Designing a minibinder against glutathione peroxidase

Target, glutathione peroxidase from a jawed vertebrate: MCYNLYFCYFFQVSLVVNVASECGYTDSHYKALQQLQREIGSYHFNVLAFPCNQFGQQEPNSNNEIERFVRQTYSVTFPMFSKIAVKGIGANPAFKFLIESTGKEPTWNFWKYLIDPDGKVVNAWDSTVTVEEIKSYVIELVRQLILKKKMEL

Starting binder: MKSREELEAEFQEILEELKASGFRRLFLFAFIMKSEIEDDEDLEEAIRLLRRLLDAMEEEDPEGAEELMEALGELFERIKEKRRRRRQ

Predicted structure:
Amino acid sequence: MCYNLYFCYFFQVSLVVNVASECGYTDSHYKALQQLQREIGSYHFNVLAFPCNQFGQQEPNSNNEIERFVRQTYSVTFPMFSKIAVKGIGANPAFKFLIESTGKEPTWNFWKYLIDPDGKVVNAWDSTVTVEEIKSYVIELVRQLILKKKMEL
Amino acid sequence: MKSREELEAEFQEILEELKASGFRRLFLFAFIMKSEIEDDEDLEEAIRLLRRLLDAMEEEDPEGAEELMEALGELFERIKEKRRRRRQ
Repeated sequence: MCYNLYFCYFFQVSLVVNVASECGYTDSHYKALQQLQREIGSYHFNVLAFPCNQFGQQEPNSNNEIERFVRQTYSVTFPMFSKIAVKGIGANPAFKFLIESTGKEPTWNFWKYLIDPDGKVVNAWDSTVTVEEIKSYVIELVRQLILKKKMEL
Repeated sequence: MKSREELEAEFQEILEELKASGFRRLFLFAFIMKSEIEDDEDLEEAIRLLRRLLDAMEEEDPEGAEELMEALGELFERIKEKRRRRRQ
């Protein structure tokens, strides 16, 4: 049970990922991202997935088709958002914030940005870093958040 | 009646204020919600709620801030539901 709605909805760990349906990384990343989301649960953590067609034109489908695909194929339960641009002058403001915070601009599909509960971007990883390699960083932030919430009771 | 262009400019001002004030998590939430908004009515309501939230935070009114964050969450759920219905 959440003791304060402010802490429940706005004090979470987030893993922001630019995704694509037709990439060589698609199958492995969606499976691992959903497993990570399932293992940690949604009280303290969410994957935030943003479709993007800027890399290899590997996300050509409509937002509706993308959501159906991931829900049906991978049983995704984490939030899926509208397709956006993630690099260049027209990049979505969220990704501009991520890039400014880290100095790291996405160069391919499945870049991952880890955001702590205060909104600080603490890591960025390119496509080649697996979700399993990232998992320990996520768990540590979630563990710290859980301990902080217990001390504030 | 405000035009979409005016509403967009107001929302951008709010995003910059959230960023400048160090409210990084709220900045992230606000821009995600904005990316899902299609109706001018929802954009206007989001602006109103976010401005009131900024005021509550600056006045150190935690009960007011909590109330406004709940209202923003409810608005976001309505926005997502509208978007789902239009895609069907």

All structures and effects on binding described here are computed estimates, not measurements.

1. Is the binder swap pair M69K+R87E predicted to enhance affinity, reduce it or leave it unchanged? Result: enhance it. The starting binder has no reliable placement on the target. Now its K69 rests against target Y6, and E87 hydrogen-bonds to target N63 and the backbone of N64. Either swap could be responsible, and both carry forward into the parent, the best design so far.

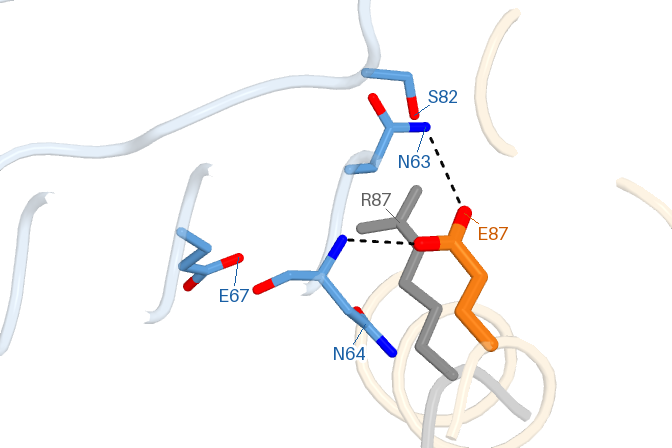
R87E beside target N63, N64, E67 and S82, with the old side chain gray, the new one orange and target residues blue. Each close-up shows one of several predicted models, with close polar atoms joined by dashes; the discussion ignores those that don't recur across predictions.

2. Is E70D+K80G likely to hurt the interaction? Result: yes, predicted binding is weaker. Binder E70 has no consistent contact, but K80 hydrogen-bonds to the backbone of target M80. Glycine removes that side chain and may loosen helix 4, which could explain the candidate's uncertain placement. The parent stays.

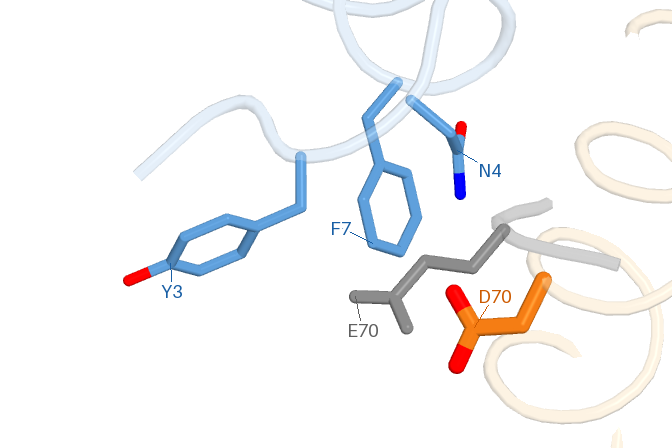
E70D near target Y3, N4 and F7.

3. Would L28A+E66F bind less well than the parent? Result: yes, far less well in the prediction. Binder L28 sits against target A94, while E66 only grazes target F11. The candidate has no clear binding position, perhaps because alanine is too small to replace leucine, though E66F may contribute.

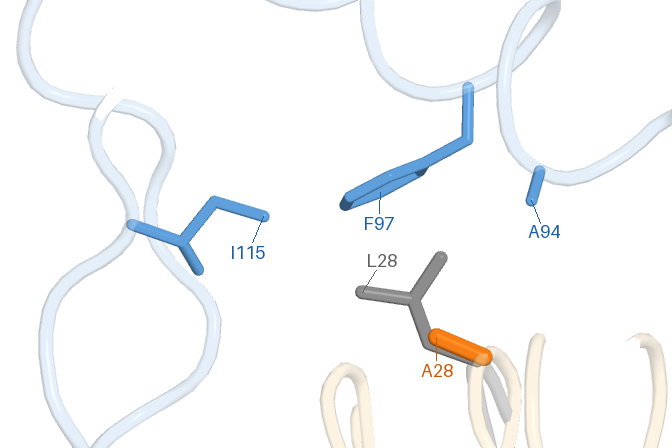
L28A overlaid on the parent's pose, with target A94, F97 and I115.

4. How should F29W+G73R be categorised for predicted affinity? Result: strongly affinity-reducing. Binder F29 lies against target F10, and G73 brushes target N4 and Y6. Both swaps add bulk, so crowding at either site may explain why no dependable arrangement emerges.

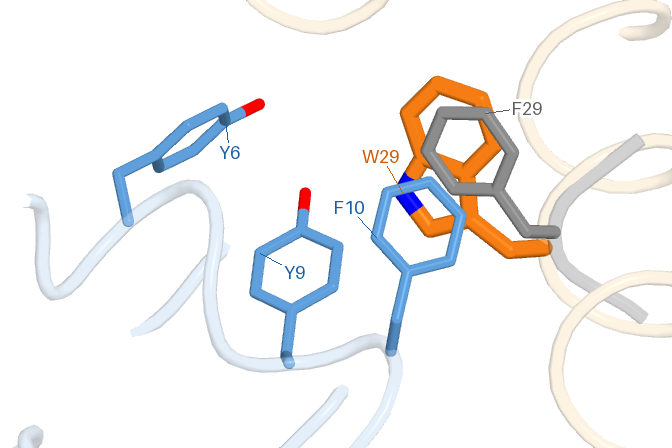
F29W with target Y6, Y9 and F10.

5. Could R25D+L26M harm the interaction? Result: yes, it likely harms it greatly. Binder R25 hydrogen-bonds to target S14 and the backbones of Y9, Q12, I115 and D116, and touches target F10 and G119. Binder L26 has no regular partner. Placement becomes uncertain, possibly because aspartate is short and brings negative charge toward target D116 and D118.

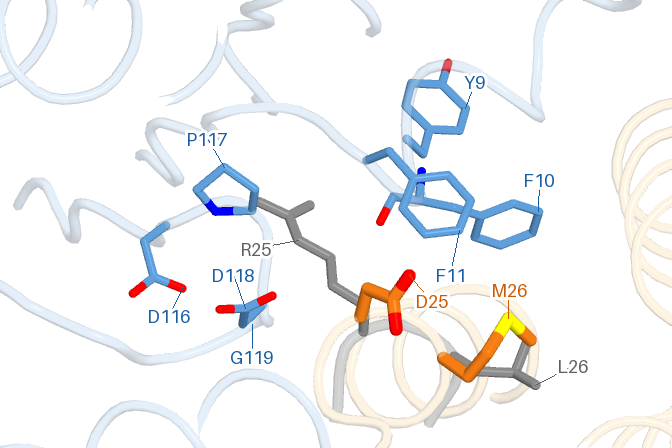
R25D+L26M with target Y9 to F11 and D116 to G119.

6. Would R25E+E74G bind more weakly than the parent? Result: yes, predicted binding is far weaker. Binder E74 only skims target N4, so position 25 is the likelier cause of the unresolved placement. Glutamate's side chain cannot donate arginine's hydrogen bonds, and the acidic target loop may repel it.

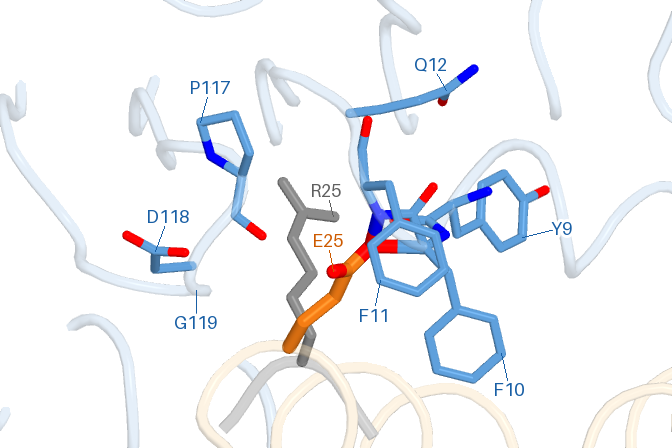
R25E with target Y9 to Q12 and P117 to G119.

7. Is F27M+G73Q expected to raise, lower or preserve affinity? Result: raise it greatly. Binder F27 has no lasting contact, whereas flexible M27 lies against target F97. Where glycine offers little, Q73 meets target N4 and F7 and hydrogen-bonds to the N4 backbone. Binder L28 also gains target I115 and binder F31 gains target F97, although E77 loses its bond to the target L5 backbone. Fuller packing plausibly explains the gain, and both swaps join the parent.

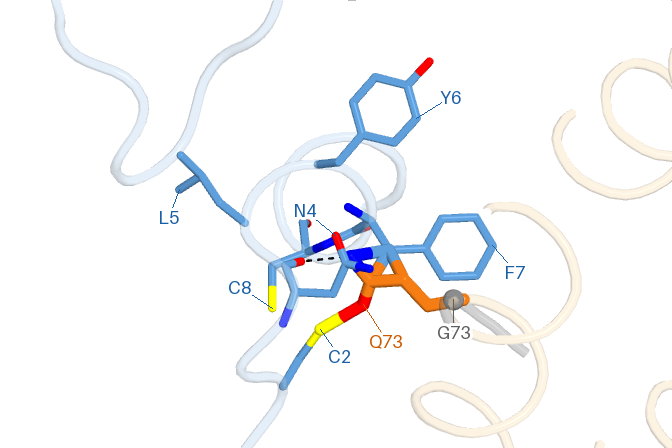
G73Q with target C2 and N4 to C8.

8. Is R24P+R25M likely to damage the interaction? Result: yes, severely, by prediction. Binder R24 leans on target F97 and G119, while R25 hydrogen-bonds to target S14 and the backbones of F10, Q12, D116 and D118. The candidate cannot be placed reliably. Proline may distort helix 2, and methionine cannot reproduce arginine's side-chain bonds, but this pair does not separate the effects.

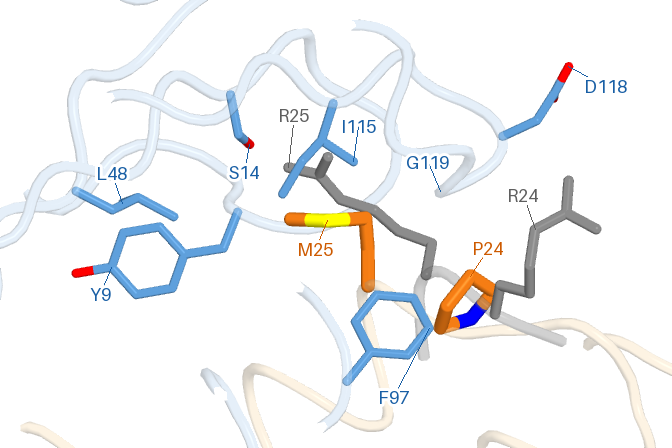
R24P+R25M with target Y9, S14, F97, I115, D118 and G119.

9. Would L28A+S35P bind less well than the parent? Result: yes, it is expected to bind far less well. Binder L28 now nestles among target A94, F97 and I115, and S35 just reaches target N92. Lost hydrophobic bulk, a proline in helix 2, or both could leave the binding position undefined.

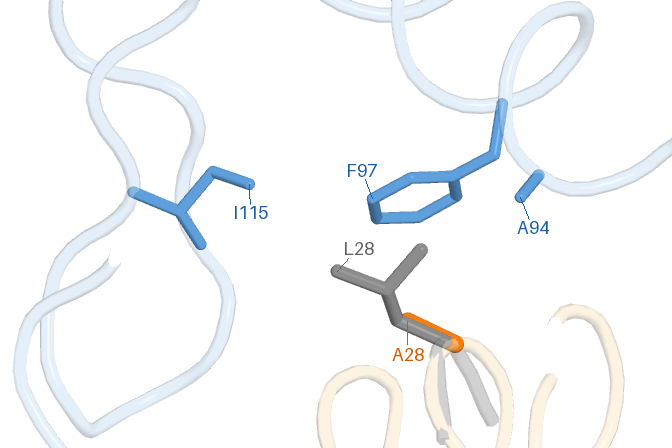
L28A superimposed on the parent's pose, with target A94, F97 and I115.

10. Which way does R25M+F76L move predicted affinity, if at all? Result: upward. Binder M25 trades arginine's hydrogen bonds for packing against target F10, F11, P117, D118 and G119. Binder position 76 exchanges target F7 and F81 for F10. Elsewhere, S35 gains a hydrogen bond to target N92, E36 meets target F81, and Q73 meets target C8. Both swaps carry forward. Methionine is accommodated here, which points to proline as the problem in candidate 8, although F76L may be compensating.

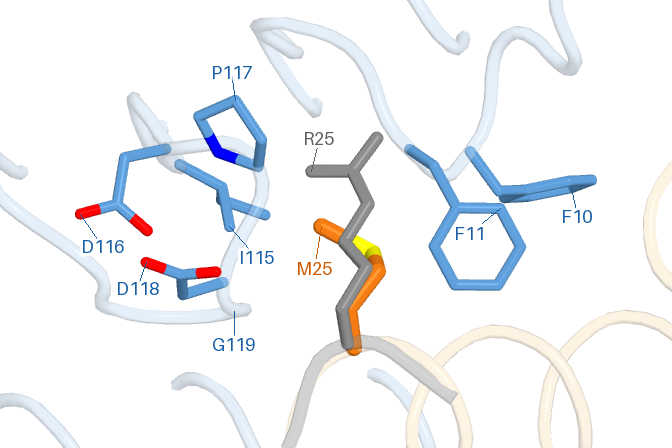
R25M with target F10, F11 and I115 to G119.

11. Might K19Y+L28I hurt the interaction? Result: yes, modelled binding falls sharply. Binder position 19 makes no consistent contact either way. At position 28, isoleucine keeps target F97 but exchanges A94 for I115 and G119. Binder Q73 loses its hydrogen bond to target Y9, and K80 its packing against target F81. Isoleucine branches nearer the backbone than leucine and may seat the helix differently.

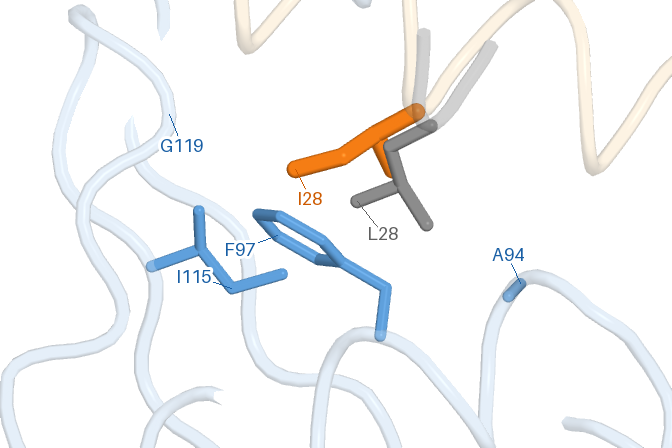
L28I with target A94, F97, I115 and G119.

12. Would S35G+E36D hold the target less well than the parent? Result: yes, far less well, as computed. Binder S35 hydrogen-bonds to target N92, while E36 rests against target F81 and S82 and bonds to the S82 side chain and backbone. Glycine lacks the hydroxyl and aspartate has less reach, so either could account for the uncertain placement.

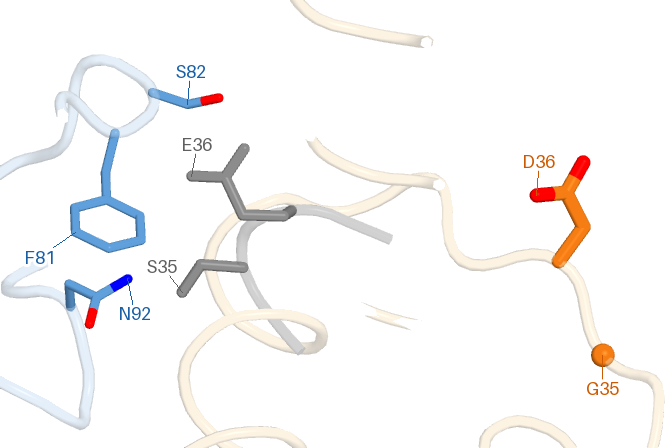
S35G+E36D overlaid on the parent's pose, with target F81, S82 and N92.

13. Is F31Y+L50I affinity-enhancing, affinity-reducing or neutral? Result: predicted to be strongly affinity-reducing. Binder F31 covers target P93, A94 and F97, a nonpolar patch that may not accept tyrosine's hydroxyl. Binder L50 has no regular target contact, but changing it could disturb helix 3. No convincing binding position remains.

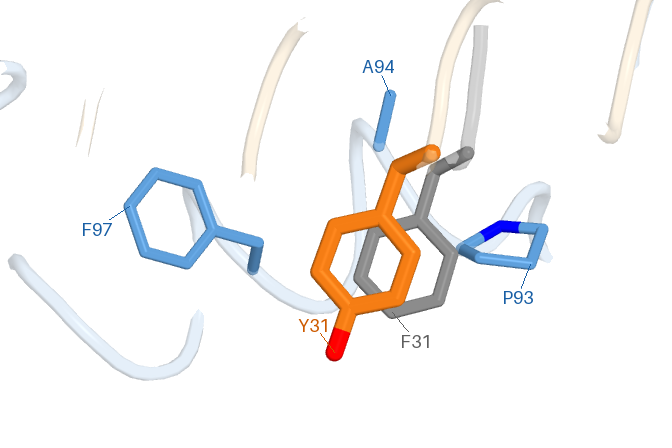
F31Y with target P93, A94 and F97.

14. Is L28I+L68A likely to weaken the interaction? Result: yes, the predicted loss is large. Binder position 68 has no persistent contact before or after, and I28 again trades target A94 for I115 and G119. The binder shifts, bringing M57 to target F7, P62 to target Y6 and K69 to the target F10 backbone. Meanwhile M25 loses target P117, and binder F29 and I32 lose target F10. This repeat casts suspicion on L28I without isolating it.

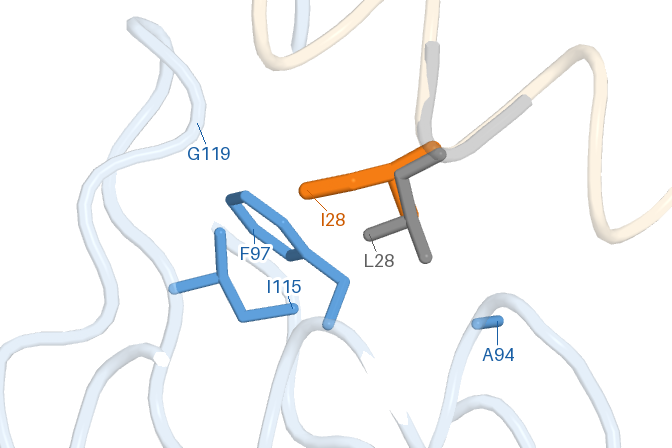
L28I beside target A94, F97, I115 and G119.

15. Would R24P+M27Y bind less well than the parent? Result: yes, modelled binding is far poorer. Binder R24 and M27 both lie against target F97, with R24 also reaching target G119. Placement is again unreliable with proline at 24, consistent with helix disruption, though the bulkier tyrosine may also fit poorly.

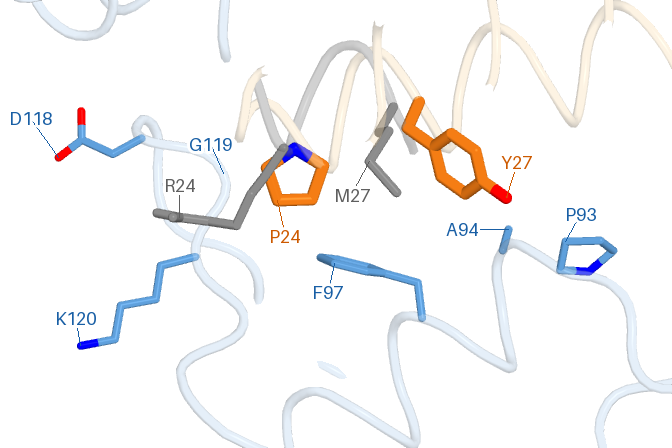
R24P+M27Y with target P93, A94, F97 and D118 to K120.

16. How should Q73N+R84E be classed for expected affinity? Result: strongly affinity-reducing. Binder Q73 touches target C8 and Y9 and hydrogen-bonds to the Y9 side chain and backbone, while the shorter asparagine keeps no stable contact. At binder position 84, glutamate loses the salt bridge to target E67 and only grazes target N64, previously a hydrogen-bond partner. Removing a like charge near target R71 apparently does not compensate. The binder shifts, parting M25 from target P117, L28 from target F97 and I32 from target F10.

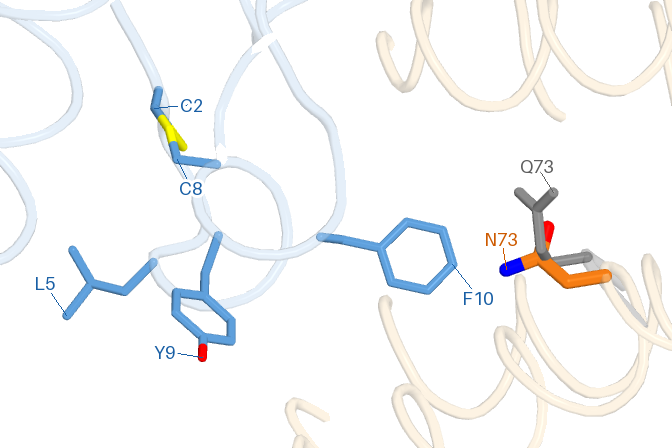
Q73N with target C2, L5, C8, Y9 and F10.

17. Could F29H+K69R impair the interaction? Result: yes, it likely impairs it greatly. Binder F29 rests on target F10, and K69 on target F11. The candidate has no trustworthy placement. Polar histidine may suit this aromatic patch less well, though the contacts do not reveal arginine's share.

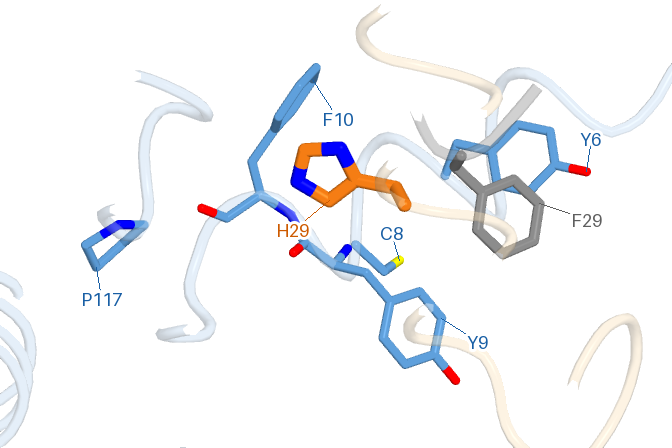
F29H with target Y6, C8, Y9, F10 and P117.

The best design overall is candidate 10, carrying R25M+F27M+M69K+G73Q+F76L+R87E. It has a confidently modelled interface and is predicted to bind far better than the start.

Final binder: MKSREELEAEFQEILEELKASGFRMLMLFAFIMKSEIEDDEDLEEAIRLLRRLLDAMEEEDPEGAEELKEALQELLERIKEKRRRREQ

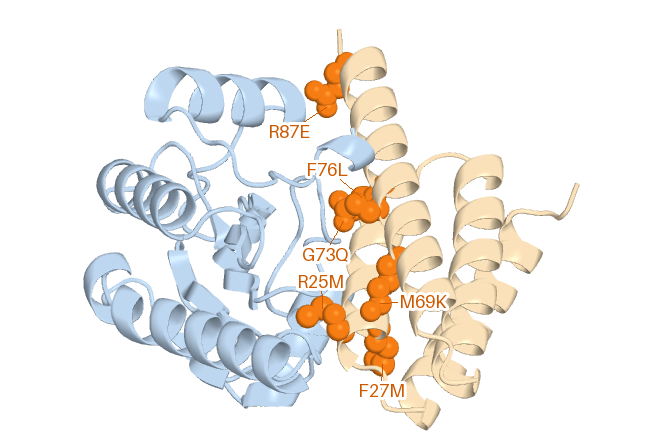
The final complex, with the target pale blue, the binder pale orange and side chains that differ from the start as orange spheres.

The predictions favor a largely hydrophobic face on binder helix 2. M25, F29 and I32 gather around target F10, while M27, L28, F31 and the long side chain of R24 cover the patch around target F97. Beside them, a serine hydroxyl at 35 reaches target N92, and glutamate at 36 reaches target S82.

On helix 4, they favor leucine at 76 against target F10, surrounded by long polar side chains. Binder K69 meets target F11, Q73 and E77 bond to target Y9, K80 to the target M80 backbone, and R83 to target S82. Binder R84 pairs with target E67, and E87 bonds to the target N64 backbone.

The predictions disfavor proline in helix 2, acidic residues at binder positions 25 or 84, alanine or isoleucine at 28, more polar rings at 29 or 31, and shortened side chains at 35, 36, 73 or 80. Because every candidate changes two residues, each single-position preference remains an inference.